The starting design was an antibody Fv set against a mostly helical face of a plasmid stabilization protein from Sphingomonas.

Target sequence: MSRARWTRKAQQDLAAIDEYYADLSPACADRVGDAAIAAGGFLARNPFAGPQIEGMNARTWRVGQAPYLLVYRPDADGVSILRIVHGSTDWQGMPI

Starting design: VH: QVQLVQSGAEVKKPGASVKVSCKAFGYTFTNHYMHWVRQAPGQGLEWVGWINAGNGDTKYAQKFQGRVTMTRDTSISTAYMELSRLRSDDTAVYYCARGWPVSPFPLGNVWGQGTMVTVSS VL: DIQMTQSPSSVSASVGDRVTIACRASQDIEDPLNWYQQRPGKAPQLLIFAADKLPSGVPSRFSGSGSGTDFTLTINSLQPEDFATYYCQQSYDSPVTFGGGTKLEIK

Folding the sequences together gives this model.
Amino acid sequence: MSRARWTRKAQQDLAAIDEYYADLSPACADRVGDAAIAAGGFLARNPFAGPQIEGMNARTWRVGQAPYLLVYRPDADGVSILRIVHGSTDWQGMPI
Amino acid sequence: QVQLVQSGAEVKKPGASVKVSCKAFGYTFTNHYMHWVRQAPGQGLEWVGWINAGNGDTKYAQKFQGRVTMTRDTSISTAYMELSRLRSDDTAVYYCARGWPVSPFPLGNVWGQGTMVTVSS
Amino acid sequence: DIQMTQSPSSVSASVGDRVTIACRASQDIEDPLNWYQQRPGKAPQLLIFAADKLPSGVPSRFSGSGSGTDFTLTINSLQPEDFATYYCQQSYDSPVTFGGGTKLEIK
Repeated sequence: MSRARWTRKAQQDLAAIDEYYADLSPACADRVGDAAIAAGGFLARNPFAGPQIEGMNARTWRVGQAPYLLVYRPDADGVSILRIVHGSTDWQGMPI
Repeated sequence: QVQLVQSGAEVKKPGASVKVSCKAFGYTFTNHYMHWVRQAPGQGLEWVGWINAGNGDTKYAQKFQGRVTMTRDTSISTAYMELSRLRSDDTAVYYCARGWPVSPFPLGNVWGQGTMVTVSS
Repeated sequence: DIQMTQSPSSVSASVGDRVTIACRASQDIEDPLNWYQQRPGKAPQLLIFAADKLPSGVPSRFSGSGSGTDFTLTINSLQPEDFATYYCQQSYDSPVTFGGGTKLEIK
């Protein structure tokens, strides 16, 4: 019943992170992927756990120990994962 | 380092079954989808289906529904595709290809070397 | 099913040429469109993902563009190793479908 749905943009964000680490640190790519999956599962069970972003219909949640955030929104079945962003980027201008 | 290694070529008669294996190295096998894609001689690429290596869920192209079974053994990081009731137009190279985490789409950048399956009387 | 139509089916070109290959989807697929390169006797290799993104290790002479229904792969300054067959592939919806391929041959 409760589930995390990953939007096309979120899936592409994860793919880009994976490709970024592919030659540098394949182990890091794996850890980020694992942490993102775990975070999505937790949010599906706790859709309101993340703080709401001011001025947006979305919330954030930190991906494990990595410097990435899930941008997500509660929905009828759990959560929709909208984007995965690096905490130091200008992600607030990105389409949701 | 990240690598998919497939089983060797098979020659089969019409009506038989074939089971192709795909062993994964260098990544967390259970976090990815595994796709199977085939290519008949001189032809293009054709998607057969995917398996979620973590939970075993599958999706098959309609054309193969009822004849294909995809499985995996997480203890040895290996995916399998079994195709039954073979006919001559099943002659093709069969590839496994890793998908990115959390998504059956898109196909990833890691492909096995291919397994030639020849179906002839 | 989403049908992917590739054109041309083959193209002859010389080293140094600029080549473009078109891929059209039968419906709007936004941007989850991949391109693969396949050299004779080898597995396909990912060349472009998400319409315009280059994986690590792919030369910058390759670029992708488009969204919706119309997509283009461009190879600037063709090299001898670029003679191969190219496939587009949509990953918007199930079943996953590929274009028919474009064979790039040396003139």

Every structure and every change in binding was a prediction, with nothing measured. Numbering is sequential along each chain; binder residues carry VH or VL, and unprefixed residues belong to the target.

In CDR-H3, VH Trp100 lay across Ala15, Asp18 and Glu19, while VH Pro101 and VH Val102 covered a hydrophobic patch of Trp6, Leu14 and Ile37. CDR-H1 hydrogen-bonded to Asp30 and Asp34, and VL followed the helix from Arg8 to Glu19.

## Variant 1

Three swaps came together: VH Arg98→Asn, VH Phe105→Asp and VL Asp93→Ile. The original arginine formed a salt bridge with Asp18, the phenylalanine grazed Arg8, and VL Asp93 had no consistent contact. The variant ranked far worse than the start and could not be placed reliably. Losing the bridge may have contributed, though no swap was isolated.

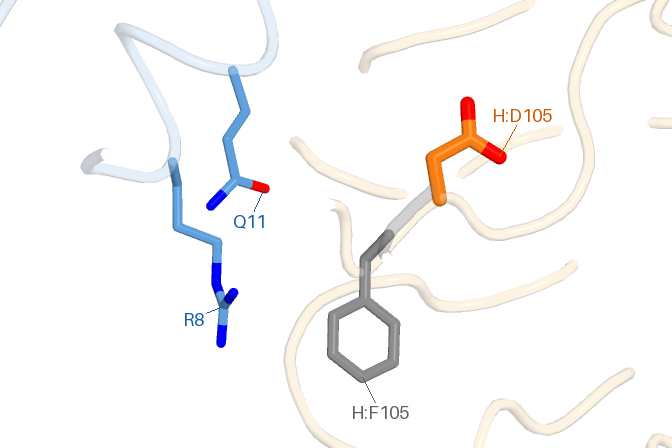
VH Phe105→Asp near Arg8 and Gln11, overlaid on the earlier pose, with the old side chain gray, the new one orange and target residues blue. Each close-up shows one of several predicted models, with close polar atoms joined by dashes; the text follows the consensus of the predictions, so the two can differ.

## Variant 2

VL Pro32→Asp replaced a CDR-L1 proline that only brushed Arg8 and Gln12. The swap was predicted to improve binding, and this variant became the incumbent. The aspartate lay against Arg8, formed a salt bridge with it and hydrogen-bonded to Gln12, polar interactions that proline could not offer and that probably explained the gain.

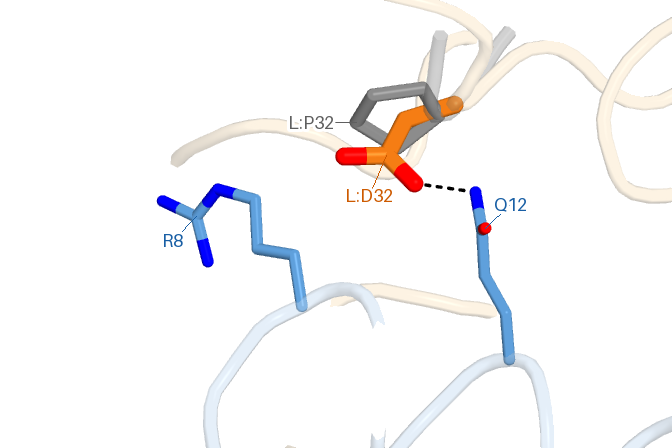
VL Pro32→Asp beside Arg8 and Gln12.

## Variant 3

VL Ser56→Asn changed a CDR-L2 serine that touched and hydrogen-bonded to Asp23. The ranking hardly moved, so the incumbent stayed. Asparagine merely skimmed Glu19, Tyr20, Asp23 and Leu24, suggesting that the hydrogen bond was dispensable.

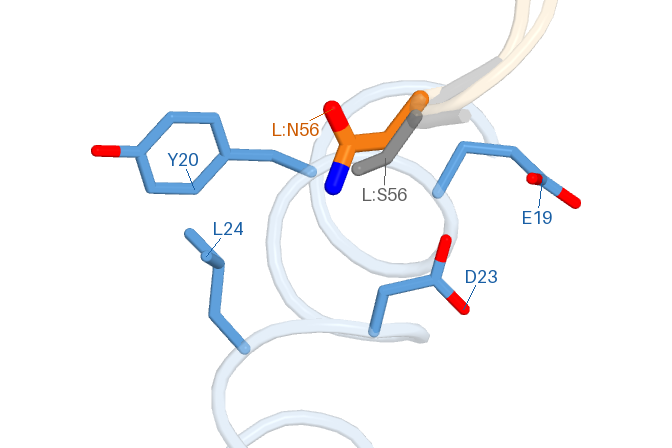
VL Ser56→Asn with Glu19, Tyr20, Asp23 and Leu24.

## Variant 4

VH Arg98→Glu reversed the charge of the residue paired with Asp18. This was expected to hurt badly, and no dependable pose emerged. Repulsion between the acids was plausible, and both replacements tried here removed the positive charge facing Asp18.

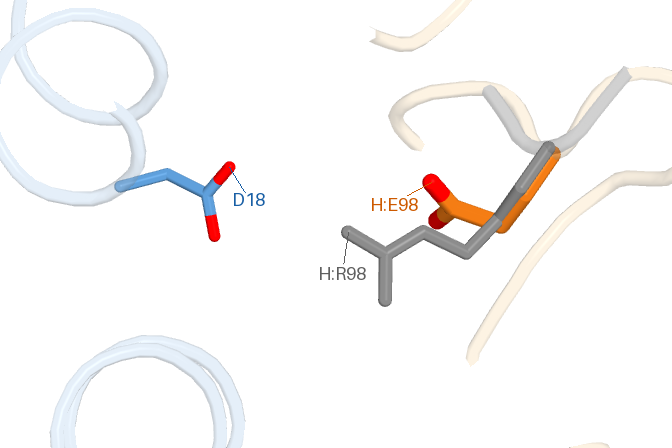
VH Arg98→Glu near Asp18, overlaid on the earlier pose.

## Variant 5

VH Trp100→Met accompanied VH Pro106→Gln and VL Tyr92→Glu. The tryptophan covered Ala15, Asp18 and Glu19 and hydrogen-bonded to Asp18; the proline had no regular partner; the tyrosine leaned on Arg8, with a backbone hydrogen bond. Together the swaps were predicted to impair binding severely. The pose was uncertain, leaving the loss of aromatic packing as only a possible cause.

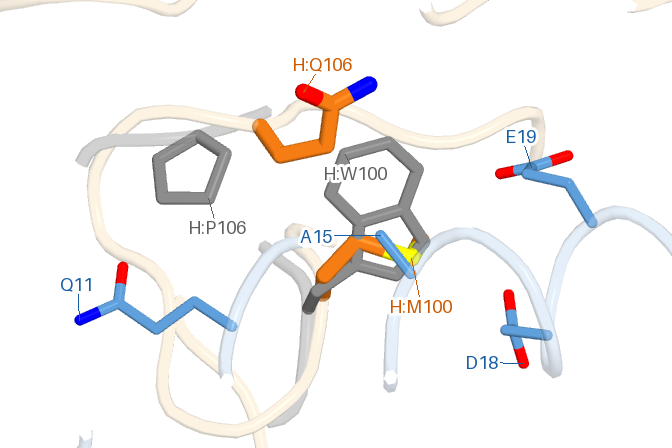
VH Trp100→Met and VH Pro106→Gln with Gln11, Ala15, Asp18 and Glu19.

## Variant 6

In CDR-H1, VH Asn31→Arg replaced a residue that hydrogen-bonded to Asp34 and rested against Ile37. It ranked far worse, with no trustworthy placement. Despite the nearby acids, arginine may have been too long for this spot.

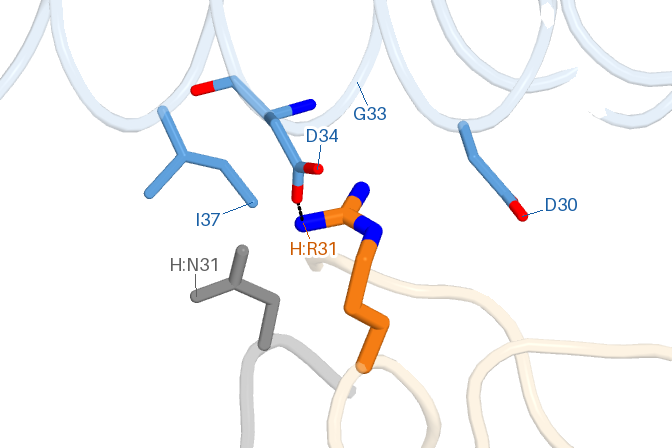
VH Asn31→Arg with Asp30, Gly33, Asp34 and Ile37.

## Variant 7

VL Tyr92→Thr removed the CDR-L3 ring lying against Arg8. Predicted binding was essentially unchanged, and the swap was not kept. Threonine scarcely reached Arg8, so the tyrosine's contacts appeared to matter little in this incumbent.

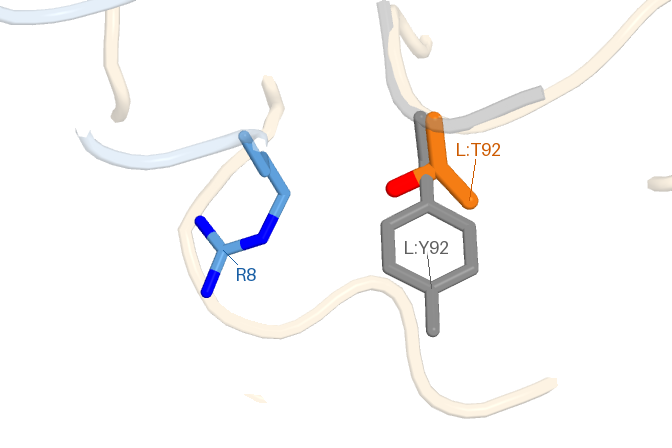
VL Tyr92→Thr beside Arg8.

## Variant 8

This variant combined VH Trp100→Leu, VL Asp32→Asn and VL Tyr92→Glu, altering the ring over Ala15, Asp18 and Glu19 and two partners of Arg8. It ranked worse than the incumbent. Leucine retained only Ala15, and asparagine kept the bond to Gln12 but lost Arg8, which the new glutamate bridged instead. VH Thr28 also let go of Asp30, and VH Val102 of Leu14. These scattered losses probably outweighed the new bridge.

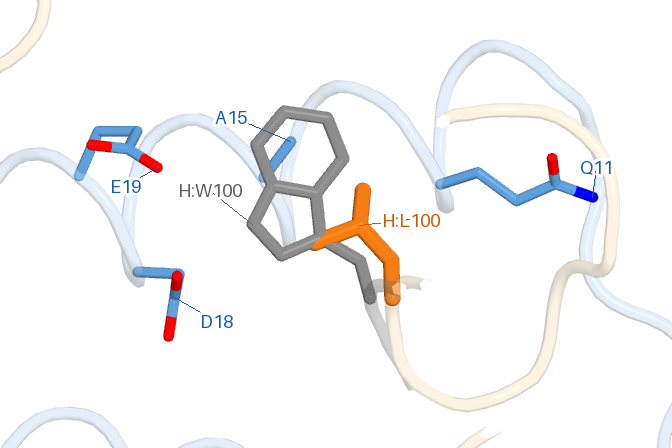
VH Trp100→Leu with Gln11, Ala15, Asp18 and Glu19.

## Variant 9

VH Val102→Ile enlarged the side chain nestled against Trp6, Leu14 and Ile37. The variant ranked about level, and valine stayed. Isoleucine met the same residues, suggesting that the patch accepted either branched hydrophobic side chain.

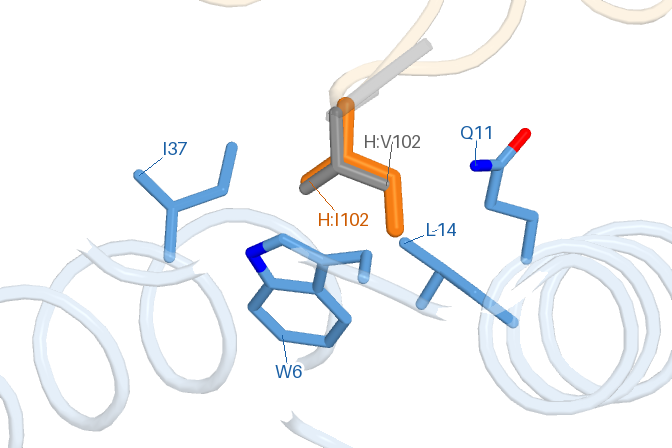
VH Val102→Ile among Trp6, Gln11, Leu14 and Ile37.

## Variant 10

VL Asp31→Phe replaced an acid that formed a salt bridge with Lys9 and a hydrogen bond with Gln12. A large loss of binding was predicted, and the complex could not be modelled with confidence. The likely reason was that a nonpolar ring could supply neither interaction.

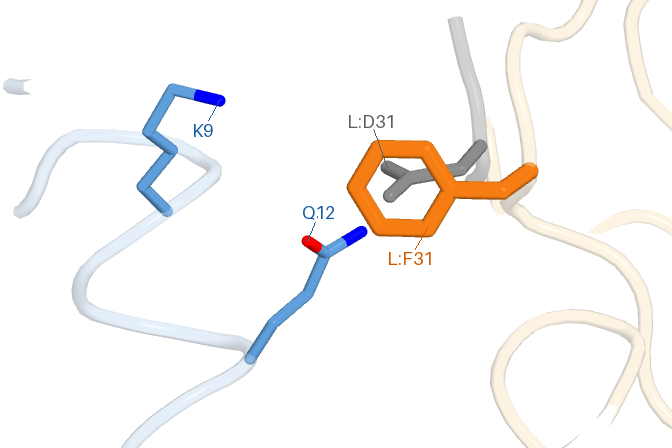
VL Asp31→Phe beside Lys9 and Gln12.

## Variant 11

VH Met34→Ile, VH Gly99→Ser and VH Phe105→Met were made together. Of the old residues, only the phenylalanine approached the target, brushing Arg8 and Gln11. The variant ranked better, and all three swaps passed into the incumbent. Methionine just reached Gln11, the other two made no lasting contact, and VH Ser103 lost its hydrogen bond to Gln11. These contacts did not explain the gain.

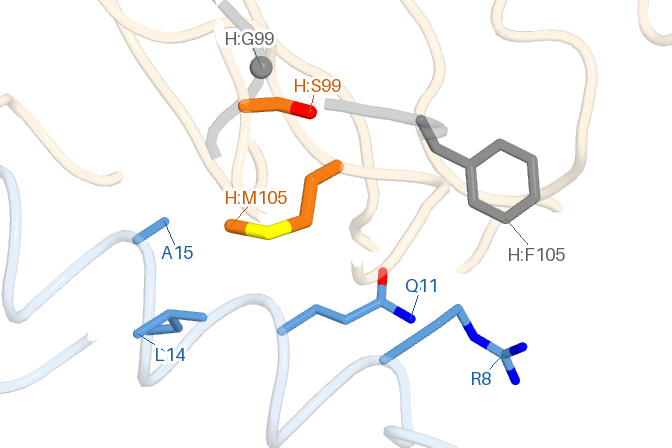
VH Phe105→Met and VH Gly99→Ser with Arg8, Gln11, Leu14 and Ala15.

## Variant 12

VL Asp32→Trp exchanged the acid holding Arg8 and Gln12 for a bulky aromatic. It was expected to hurt greatly and gave no reliable pose. Loss of the salt bridge, perhaps with crowding, fitted aspartate's earlier advantage over proline.

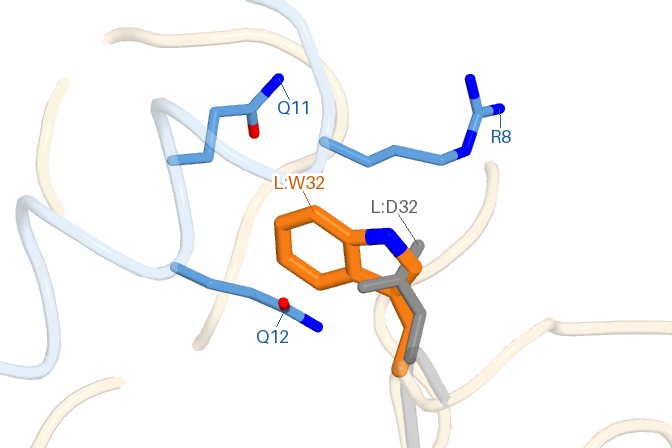
VL Asp32→Trp with Arg8, Gln11 and Gln12.

## Variant 13

The swaps were VH Trp100→Lys, VH Pro101→Tyr and VL Ser56→Ala. In this incumbent, the tryptophan lay against Leu14, Asp30, Gly33 and Asp34 while still bonding to Asp18; the proline touched Ile37, and the serine bonded to Asp23. The combination ranked far worse, and its placement was unresolved. Disrupted CDR-H3 packing seemed the likelier cause, since the serine had been replaceable before.

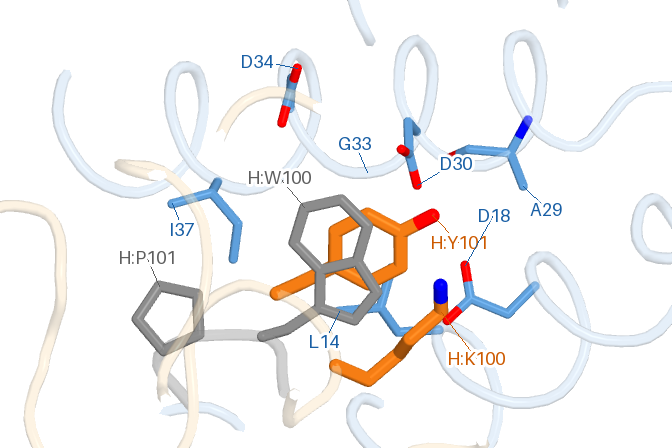
VH Trp100→Lys and VH Pro101→Tyr near Leu14, Asp18, Asp30, Asp34 and Ile37, overlaid on the earlier pose.

## Variant 14

VL Pro55→Asn changed a CDR-L2 proline resting on Glu19. This was predicted to impair binding sharply, and no convincing pose was found. The rigid ring may have supplied both packing and loop shape.

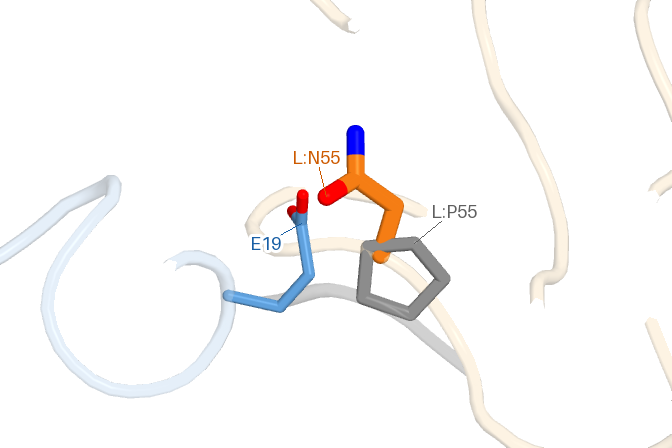
VL Pro55→Asn near Glu19, overlaid on the earlier pose.

## Variant 15

VH Trp100→Arg came with VH Met105→Ser and VH Asn109→Arg. The tryptophan sat among Leu14, Asp18, Asp30, Gly33 and Asp34, while the others grazed Gln11 and Glu19, respectively. The result was roughly a tie, and the incumbent stood. VH Arg100 formed salt bridges with Asp18, Asp30 and Asp34, touched Leu14 and Gly33, and bonded to the Ala29 backbone. VH Arg109 bridged to Glu19 and met Ala22, while the serine remained marginal. The cost of stripping water from these charges may have offset the new pairings.

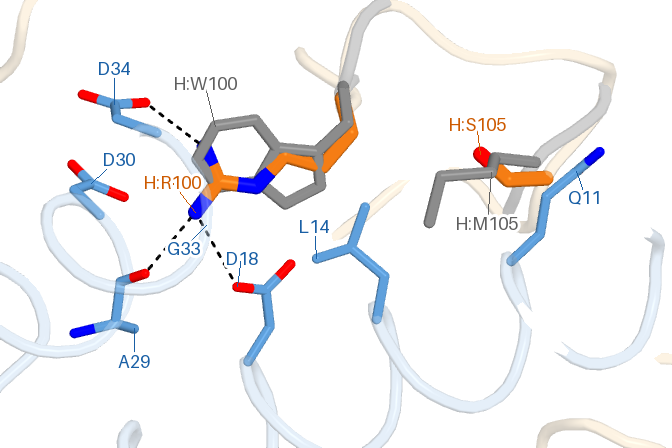
VH Trp100→Arg and VH Met105→Ser with Gln11, Leu14, Asp18, Asp30 and Asp34.

## Variant 16

VH Pro106→Ser altered a CDR-H3 residue with no persistent target contact. It ranked far better and became the incumbent. Serine also stayed off the target, but VH Pro101 gained contact with Gly33, VL Glu30 settled against Arg8, and VL Asp31 bridged to Arg8. VL Ser56 lost its bond to Asp23. A small residue free of proline's backbone constraint may have let the Fv seat better; glutamine had been tried here only alongside other swaps.

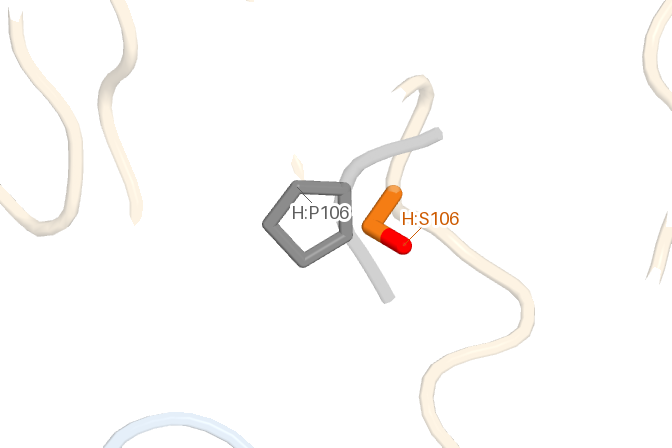
VH Pro106→Ser, with no target residue close enough to draw.

## Variant 17

VH Ser103→Ile replaced a serine in faint contact with Gln11. The swap was expected to hurt substantially and was dropped. Isoleucine pressed against Gln11 and Ala15, but VH Pro101 lost Gly33, VH Val102 lost Leu14, and VH Asn109 lost its hydrogen bond to Glu19. The added bulk probably displaced the loop.

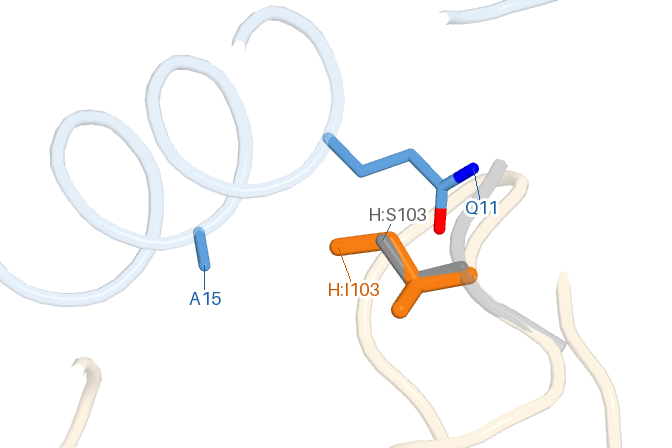
VH Ser103→Ile beside Gln11 and Ala15.

## The final design and what the target favored

Variant 16 was the best overall and ranked far better than the start, with a confidently predicted interface. It carried VL Pro32→Asp, VH Met34→Ile, VH Gly99→Ser, VH Phe105→Met and VH Pro106→Ser.

Final design: VH: QVQLVQSGAEVKKPGASVKVSCKAFGYTFTNHYIHWVRQAPGQGLEWVGWINAGNGDTKYAQKFQGRVTMTRDTSISTAYMELSRLRSDDTAVYYCARSWPVSPMSLGNVWGQGTMVTVSS VL: DIQMTQSPSSVSASVGDRVTIACRASQDIEDDLNWYQQRPGKAPQLLIFAADKLPSGVPSRFSGSGSGTDFTLTINSLQPEDFATYYCQQSYDSPVTFGGGTKLEIK

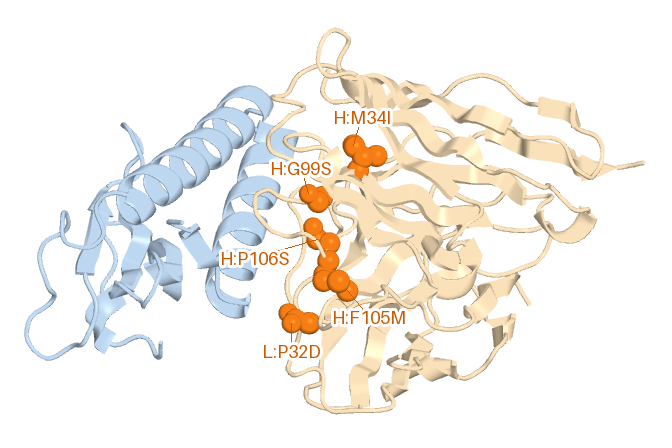
The final complex, with the target pale blue, the binder pale orange and side chains differing from the start as orange spheres.

The predictions favored an acidic CDR-L1 facing Arg8, Lys9 and Gln12, especially VL Asp31 and VL Asp32. They also favored compact hydrophobic residues at VH 101 and 102 over Trp6, Leu14 and Ile37, and short hydrogen-bonding side chains at VH 28 and 31 near Asp30 and Asp34. VH Trp100, VL Phe49 and VL Pro55 supplied packing around Ala15 and Glu19, although arginine at VH 100 was tolerated in one combination. VH Arg98 and VH Ser106 were preferred even though neither was among the final direct contacts.

The swaps to avoid, by these predictions, were aromatics at VL 31 or 32, bulk at VH 31 or 103, an acid at VH 98 and asparagine at VL 55. Extra contacts alone did not ensure a better rank, and the seating of CDR-H3 appeared to matter as well.